A glutamate on a strand of the target is the most distinctive feature of this site, and one loop of the binder gathers around it. The target is the Crinkler effector protein N-terminal domain-containing protein from Gonapodya prolifera, and the binder is a nanobody. All structures and outcomes here are computed predictions; nothing has been measured.

Target sequence: MAASTITLACLLLGENVPFEASIDPSSSVNTLKKVIKAELTPKLSEIAANDLKLWKVDVPYAARASITEDTLKEEGVMEPLKKISFYFPDQGSEEHIRVVVRRPQEEAS

Starting nanobody: QVQLQESGGGLVQPGGSLRLSCAASGTDVSKNTMGWYRQAPGKERELVASILPFLGPYYAESVEGRFTISRDNVKNTLYLQMNSLKPEDTAMYYCRDDKYGSWGQGTQVTVSS

Predicted structure:
């Protein structure tokens, strides 16, 4: 149809209200991190976009409380140079959380 | 500065309906995640419904099928249509702009015979 974009329901780890990120699926995961940082301004204003870690998930909104540090697996980590279309070839479900975002870990938190 | 003003609460019988409104200024209800929350006495405030600029709406399981969140972008107003009300829906209802974290003053909904 028009120039393609995909809109992904995202969740910042530790929060229960999703936000969305819209992006050209030919863009990289690094670009998605920039989009996410912009969407969450001012929450993430002190954090460099490339310090965000993203996971591909597929979790219904109603089940989003199940998303914890323990459930996020290393094989689900989105690699910075991969295209969004590699992870999300189509729009998919609008009722699922598709990306989880983690802030960089604080030392001696 | 974001200002949110809820209205439309009241006393209704079980099975009744109410429509809550949240007039907003200093924020654009079409561009930010907006939500309705409620708090019964002695309980924590809970998310009832959320609407995103493109995605959503999303609902708590306890209200799915009975409540509808919507917005009027011209009036910059968020709505919550509440149907098939039950006594457990009794609470103070709050509008929230999730981007700025702002809350309204709340509007009381009481469902009783």

Residues are numbered sequentially along each chain as shown. The glutamate is Glu20 of the target. In the starting model, Leu52, Pro53, Phe54 and Leu55, all in the binder's CDR2, pack on it, and the backbones of Phe54 and Leu55 hydrogen-bond to it. Around it lie target Pro18 and Phe19, which are greasy, and the acidic Glu94 and Glu95. Binder Tyr58, also in CDR2, reaches Pro18, Tyr61 and Glu95 and hydrogen-bonds to the backbone of Glu94. From CDR3, Asp98 packs on target Val17.

## Leucine 52 to phenylalanine

This step makes one substitution in CDR2, leucine 52 to phenylalanine, and predicted binding is reduced. The starting design remains the current lead. Leu52 packs on target Pro18, Phe19 and Glu20; with Phe52 the model finds no arrangement it trusts. Phenylalanine is also greasy, so its larger ring may be what fits poorly.

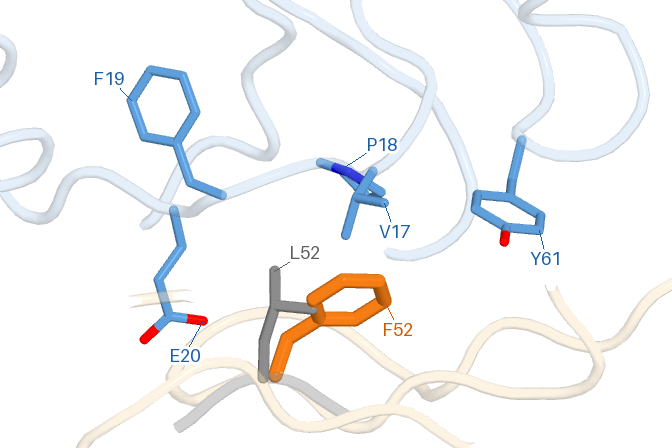
Leucine 52 to phenylalanine laid onto the earlier pose, near target Pro18, Phe19 and Glu20; old side chain gray, new one orange, target residues blue. The close-ups each come from a single predicted structure, whose polar contacts are dashed; the text follows the consensus of the predictions, so the two can differ.

## Leucine 55 to aspartate, with aspartate 98 to proline

Leucine 55 to aspartate in CDR2 is paired with proline at position 98 in CDR3. The pair ranks lower in the predictions, and the lead stands. Leu55 packs on target Thr7, Ala9, Glu20 and Glu94, while Asp98 packs on Val17. Neither replacement has a reliably modelled position. An acidic side chain beside two target glutamates is probably unwelcome, though the pair cannot show which substitution does the harm.

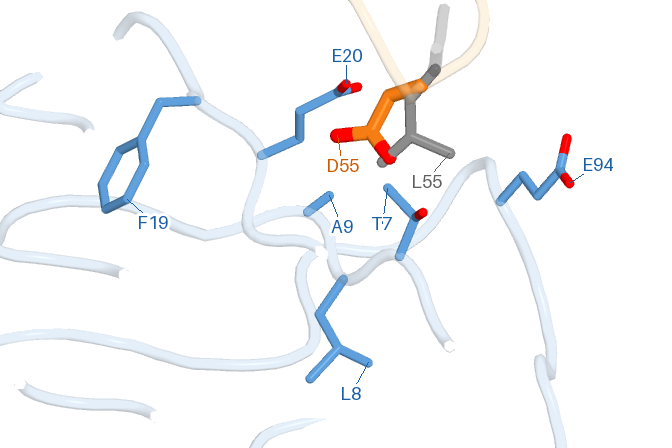
Leucine 55 to aspartate laid onto the earlier pose, near target Thr7, Ala9, Glu20 and Glu94.

## Proline 53 to phenylalanine

Here proline 53, in CDR2, becomes phenylalanine. The change is predicted to impair binding, so the current lead is unchanged. Pro53 packs on target Glu20 alone, and the model cannot place Phe53 with confidence. The likely problem is bulk: a large aromatic ring replaces a compact one beside a charged residue.

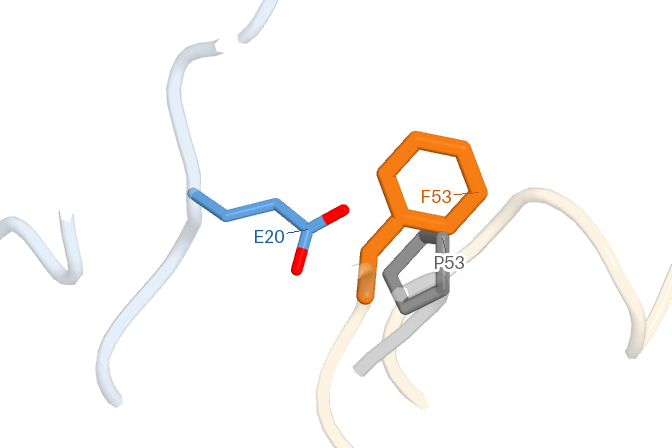
Proline 53 to phenylalanine laid onto the earlier pose, near target Glu20.

## Threonine 33 to glycine, with leucine 52 to tyrosine

Two substitutions go in together: threonine 33 to glycine in CDR1 and leucine 52 to tyrosine in CDR2. Predicted binding is essentially unchanged, and the lead is kept. The binder now sits differently on the target. Thr33 had only brushed Val17, Pro18 and Phe19, and Gly33 makes no lasting contact. Tyr52 leaves Leu52's old neighbors and packs on target Val59, Pro60, Ala63 and Ser66. Tyrosine seems to find a comparable greasy surface elsewhere, so this result says little about how it would suit the original site.

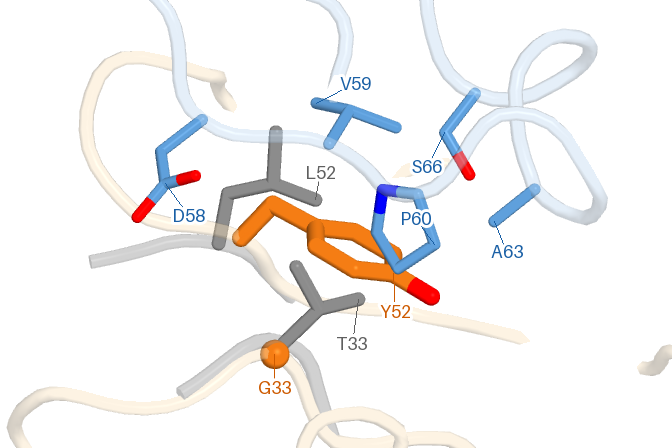
Leucine 52 to tyrosine and threonine 33 to glycine, with the old binder laid onto the new pose, near target Val59, Pro60, Ala63 and Ser66.

## Phenylalanine 54 to asparagine, with tyrosine 58 to asparagine

Two aromatic residues of CDR2, Phe54 and Tyr58, both become asparagine. Predicted affinity increases, and the double variant becomes the current lead. Asn54 keeps the packing and backbone hydrogen bond to target Glu20 and adds a hydrogen bond from its side chain. Asn58 gives up Glu95 and the backbone of Glu94, but still packs on Pro18 and Tyr61 and gains packing and a hydrogen bond with Arg64. Elsewhere, binder Leu47 gains Asn16 and Leu55 gains Leu8, while Asp98 loses its packing on Val17. Polar side chains plausibly suit the charged Glu20 and Arg64, but the gain belongs to the pair.

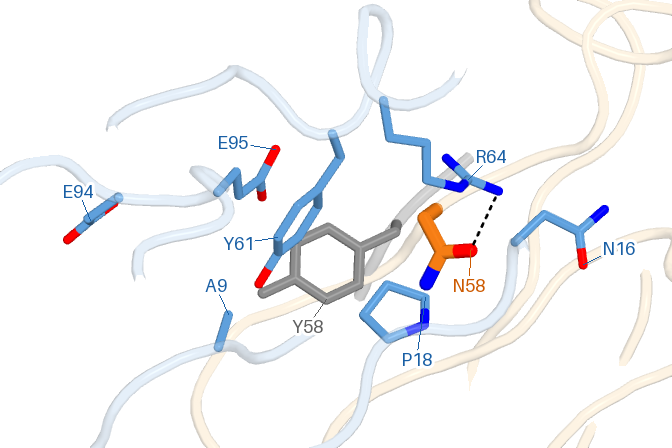
Tyrosine 58 to asparagine, near target Pro18, Tyr61, Arg64, Glu94 and Glu95.

## Proline 53 to aspartate, with leucine 55 to phenylalanine

On the new lead, proline 53 becomes aspartate and leucine 55 becomes phenylalanine. This pair ranks far lower by prediction and is not carried forward. Pro53 packs on target Glu20; Leu55 packs on Thr7, Leu8, Ala9 and Glu20, and its backbone hydrogen-bonds to Glu20 and Tyr61. Neither new residue is placed dependably. Aspartate may be repelled by Glu20, but the share owed to Phe55 is unknown.

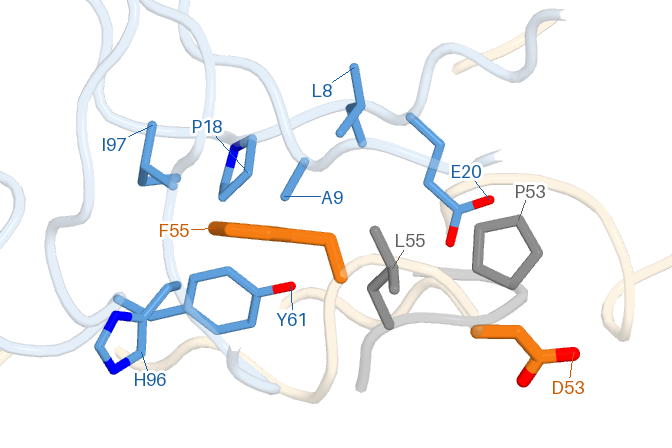
Leucine 55 to phenylalanine and proline 53 to aspartate laid onto the earlier pose, near target Leu8, Ala9, Glu20 and Tyr61.

## Leucine 52 to methionine, with leucine 55 to phenylalanine

Phenylalanine at position 55 returns, now beside leucine 52 to methionine. Predicted binding is greatly reduced, and the lead does not move. In the lead, Leu52 covers target Pro18, Phe19 and Glu20, while Leu55 covers the Thr7 to Ala9 stretch and Glu20. The model settles on no trustworthy position for either replacement. Both stay greasy, so a mismatch of size or shape is the likelier reason, without showing which one matters.

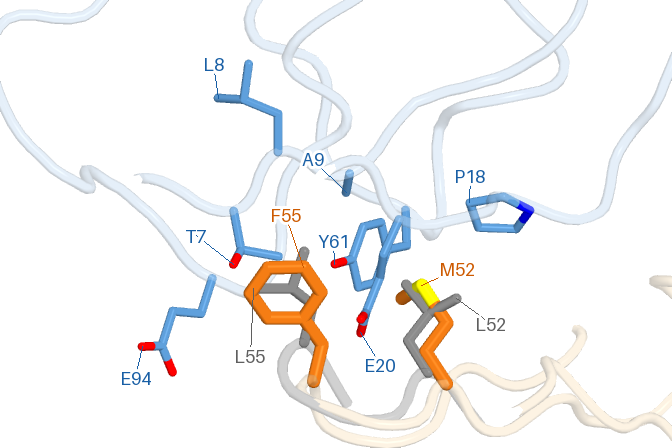
Leucine 55 to phenylalanine and leucine 52 to methionine, near target Thr7, Leu8, Ala9, Pro18 and Glu20.

## Proline 53 to arginine, with aspartate 98 to arginine

Arginine replaces both proline 53 in CDR2 and aspartate 98 in CDR3. The double substitution is predicted to impair binding severely, leaving the lead in place. Pro53 packs on target Glu20, and Asp98 merely grazes Val17. Neither arginine is positioned with any certainty. Opposite charge near Glu20 might have been expected to help; the length of arginine may outweigh it, but the contacts do not settle the matter.

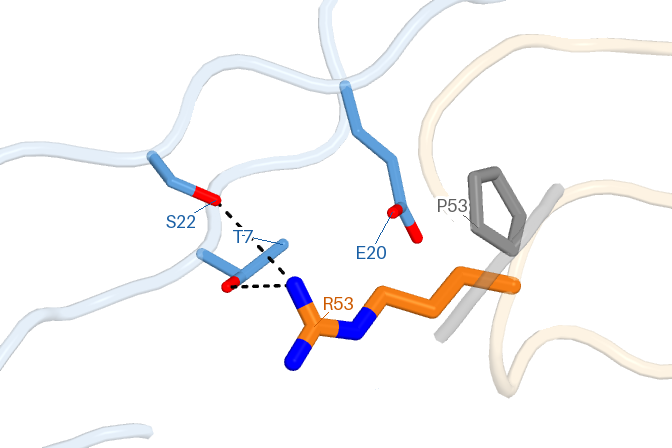
Proline 53 to arginine, near target Thr7, Glu20 and Ser22.

## Leucine 55 to asparagine, with tyrosine 59 to glutamate

Leucine 55 becomes asparagine and its CDR2 neighbor tyrosine 59 becomes glutamate. Predicted affinity decreases sharply, and the lead is retained. Leu55 packs on target Thr7, Leu8, Ala9 and Glu20, whereas Tyr59 only skims Arg64. Both new side chains lack a dependable pose. Losing a greasy side chain at position 55 is a plausible cause, but Glu59 could contribute.

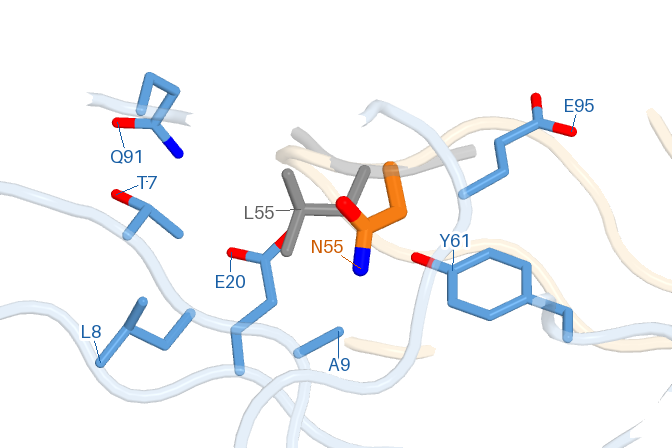
Leucine 55 to asparagine laid onto the earlier pose, near target Thr7, Leu8, Ala9 and Glu20.

## Aspartate 98 to glutamate

A single CDR3 substitution turns aspartate 98 into glutamate. It is predicted to improve binding and becomes the current lead. Asp98 scarcely meets target Val17; Glu98 packs on it. The charge is the same, so the extra length of glutamate probably supplies the contact.

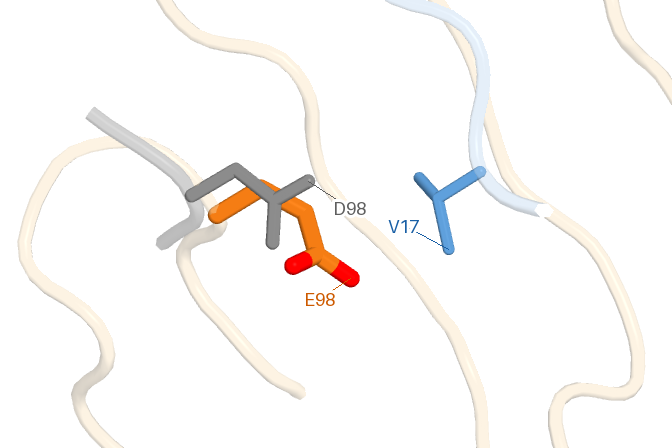
Aspartate 98 to glutamate, near target Val17.

## Leucine 52 to proline

Leucine 52 is replaced by proline, alone. The variant ranks far lower in predicted binding, and the lead holds. Leu52 packs on target Pro18, Phe19 and Glu20, and Pro52 has no pose the model supports. Proline is smaller and more rigid, so it may neither fill the space nor let the loop keep its shape.

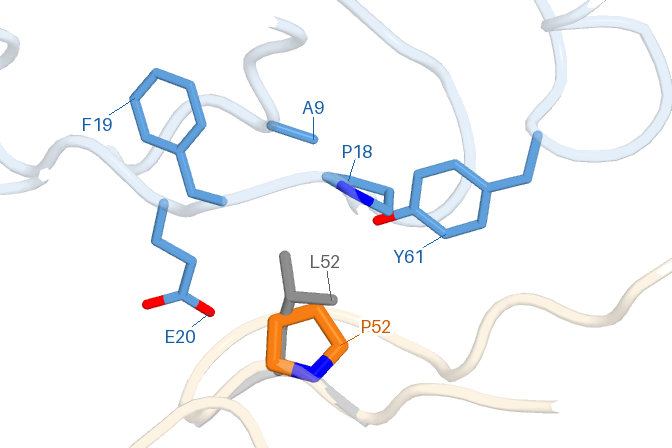
Leucine 52 to proline laid onto the earlier pose, near target Pro18, Phe19 and Glu20.

## Leucine 55 to asparagine, alone

Leucine 55 to asparagine is now tried by itself. Predicted binding is much reduced, and the lead is not replaced. Leu55 packs on target Thr7, Leu8, Ala9, Glu20 and Glu94, with a backbone hydrogen bond to Glu20; Asn55 cannot be placed reliably. This substitution is damaging without any change at position 59, which fits a need for a greasy side chain.

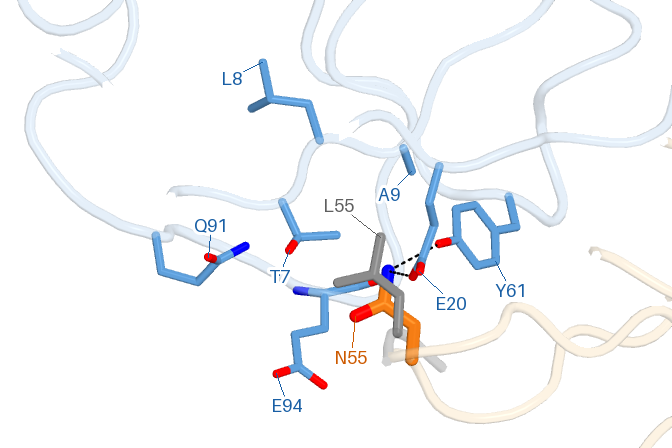
Leucine 55 to asparagine, near target Thr7, Leu8, Ala9, Glu20 and Glu94.

## Asparagine 58 to aspartate

Asparagine 58 becomes aspartate, a near match in size that carries a negative charge. Predicted affinity falls steeply, and Asn58 stays in the lead. Asn58 packs on target Pro18, Tyr61 and Arg64 and hydrogen-bonds to Arg64. Asp58 forms a salt bridge with Arg64 and keeps Tyr61, but loses Pro18. The contacts do not explain so large a drop; a favorable charge pair is evidently not enough here.

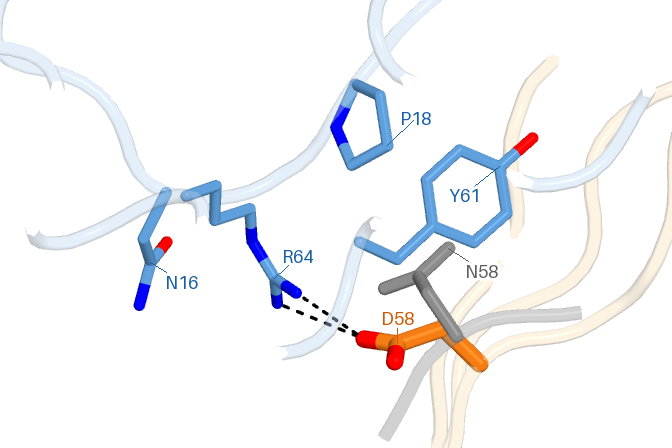
Asparagine 58 to aspartate, near target Pro18, Tyr61 and Arg64.

## Leucine 55 to methionine, with asparagine 58 to threonine

Leucine 55 to methionine is combined with asparagine 58 to threonine. The pair is predicted to bind far less well, and the lead remains. Met55 reproduces every listed contact of Leu55, including the backbone hydrogen bond to target Glu20. Thr58 still packs on Pro18, Tyr61 and Arg64 but lacks the hydrogen bond to Arg64. That lost polar contact may matter, though the pair leaves the cause open.

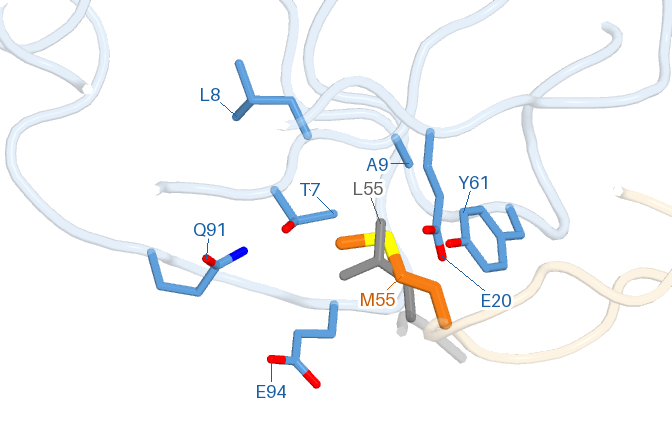
Leucine 55 to methionine, near target Thr7, Leu8, Ala9, Glu20 and Glu94.

## Lysine 31 to arginine

Lysine 31, in CDR1, becomes arginine. Predicted binding is about the same, and the lead is kept. Neither side chain makes a steady contact with the target, although binder Leu52 loses its packing on Glu20 in this model. Swapping one positive charge for another away from the interface would be expected to change little.

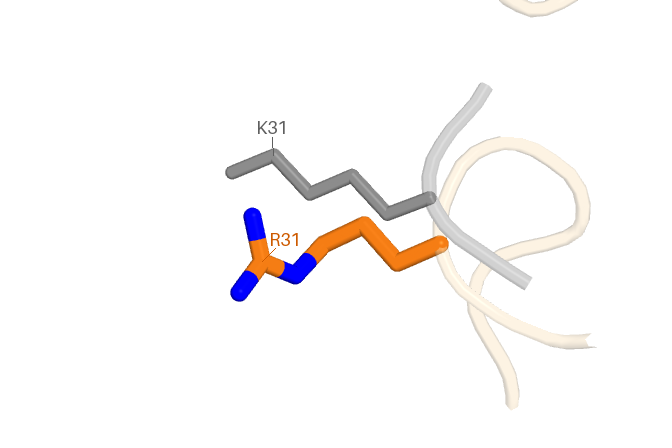
Lysine 31 to arginine, with no target residue close enough to be drawn.

## Glycine 56 to arginine

Glycine 56, in CDR2, becomes arginine. This variant ranks higher in predicted binding and takes over as the current lead. Gly56 has no steady contact with the target. Arg56 packs on target Glu94 and Glu95, and its backbone hydrogen-bonds to Tyr61 and to the backbone of Glu94. A positive side chain beside two acidic ones is a likely source of the gain.

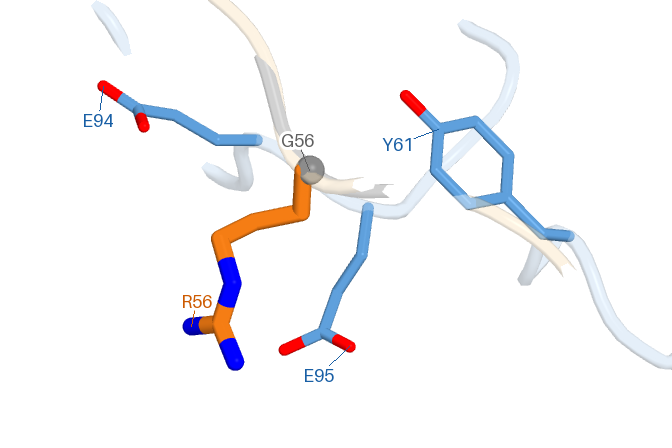
Glycine 56 to arginine, near target Tyr61, Glu94 and Glu95.

## Lysine 31 to arginine, revisited

The same CDR1 substitution, lysine 31 to arginine, is made on the newer lead. Again the predictions show no real difference, and Lys31 stays. Neither residue steadily touches the target, which probably explains the indifference.

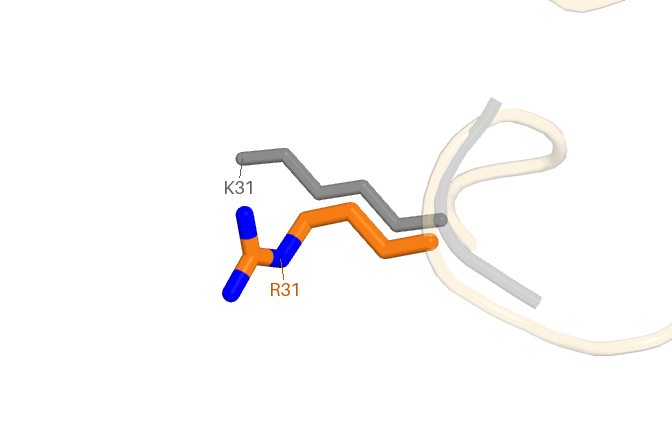
Lysine 31 to arginine on the newer lead, with no target residue close enough to be drawn.

## The final lead

The best design overall carries asparagine at 54 and 58, glutamate at 98 and arginine at 56. It ranks far higher than the start in predicted binding, with moderate confidence in its modelled interface.

Final nanobody: QVQLQESGGGLVQPGGSLRLSCAASGTDVSKNTMGWYRQAPGKERELVASILPNLRPNYAESVEGRFTISRDNVKNTLYLQMNSLKPEDTAMYYCRDEKYGSWGQGTQVTVSS

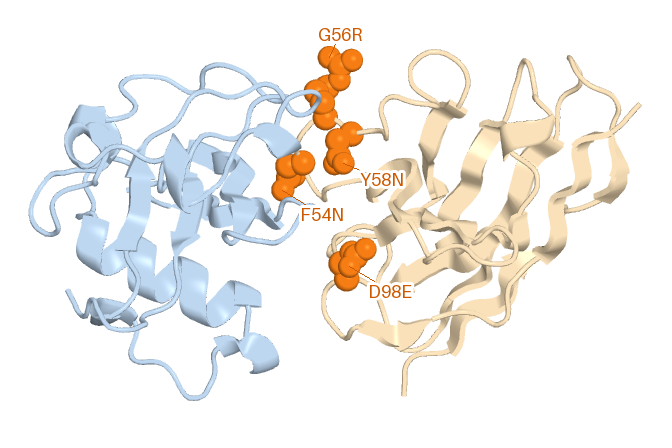
The whole final complex, target pale blue and binder pale orange, with the side chains that differ from the start as orange spheres.

## What this target wants from a binder

The predictions favor a CDR2 built around target Glu20. Position 55 wants leucine against Thr7, Leu8 and Ala9: asparagine fails alone, while aspartate, phenylalanine and methionine fail only in pairs, so their verdicts are less certain. Position 52 also favors leucine, against Pro18 and Phe19. Phenylalanine and proline each do worse there alone, methionine falls in a pair, and tyrosine holds level only in a different pose. Position 53 is best left as compact, uncharged proline; phenylalanine is worse alone, and aspartate and arginine fare badly in pairs.

Around that core, polar and charged side chains have their places. Asparagine at 54 and 58 suits Glu20 and Arg64, although the two arrived together. At 58, avoid aspartate despite its salt bridge, and treat threonine with caution. Arginine at 56 suits the acidic pair Glu94 and Glu95. In CDR3, glutamate at 98 reaches Val17 better than aspartate; proline and arginine there were seen only in losing pairs. Binder Leu47, which packs on Asn16 and Val17, and Lys99, which hydrogen-bonds to the backbones of Glu39 and Thr41, were never varied and are sensible to keep. Position 31 offers little to gain from exchanging lysine for arginine.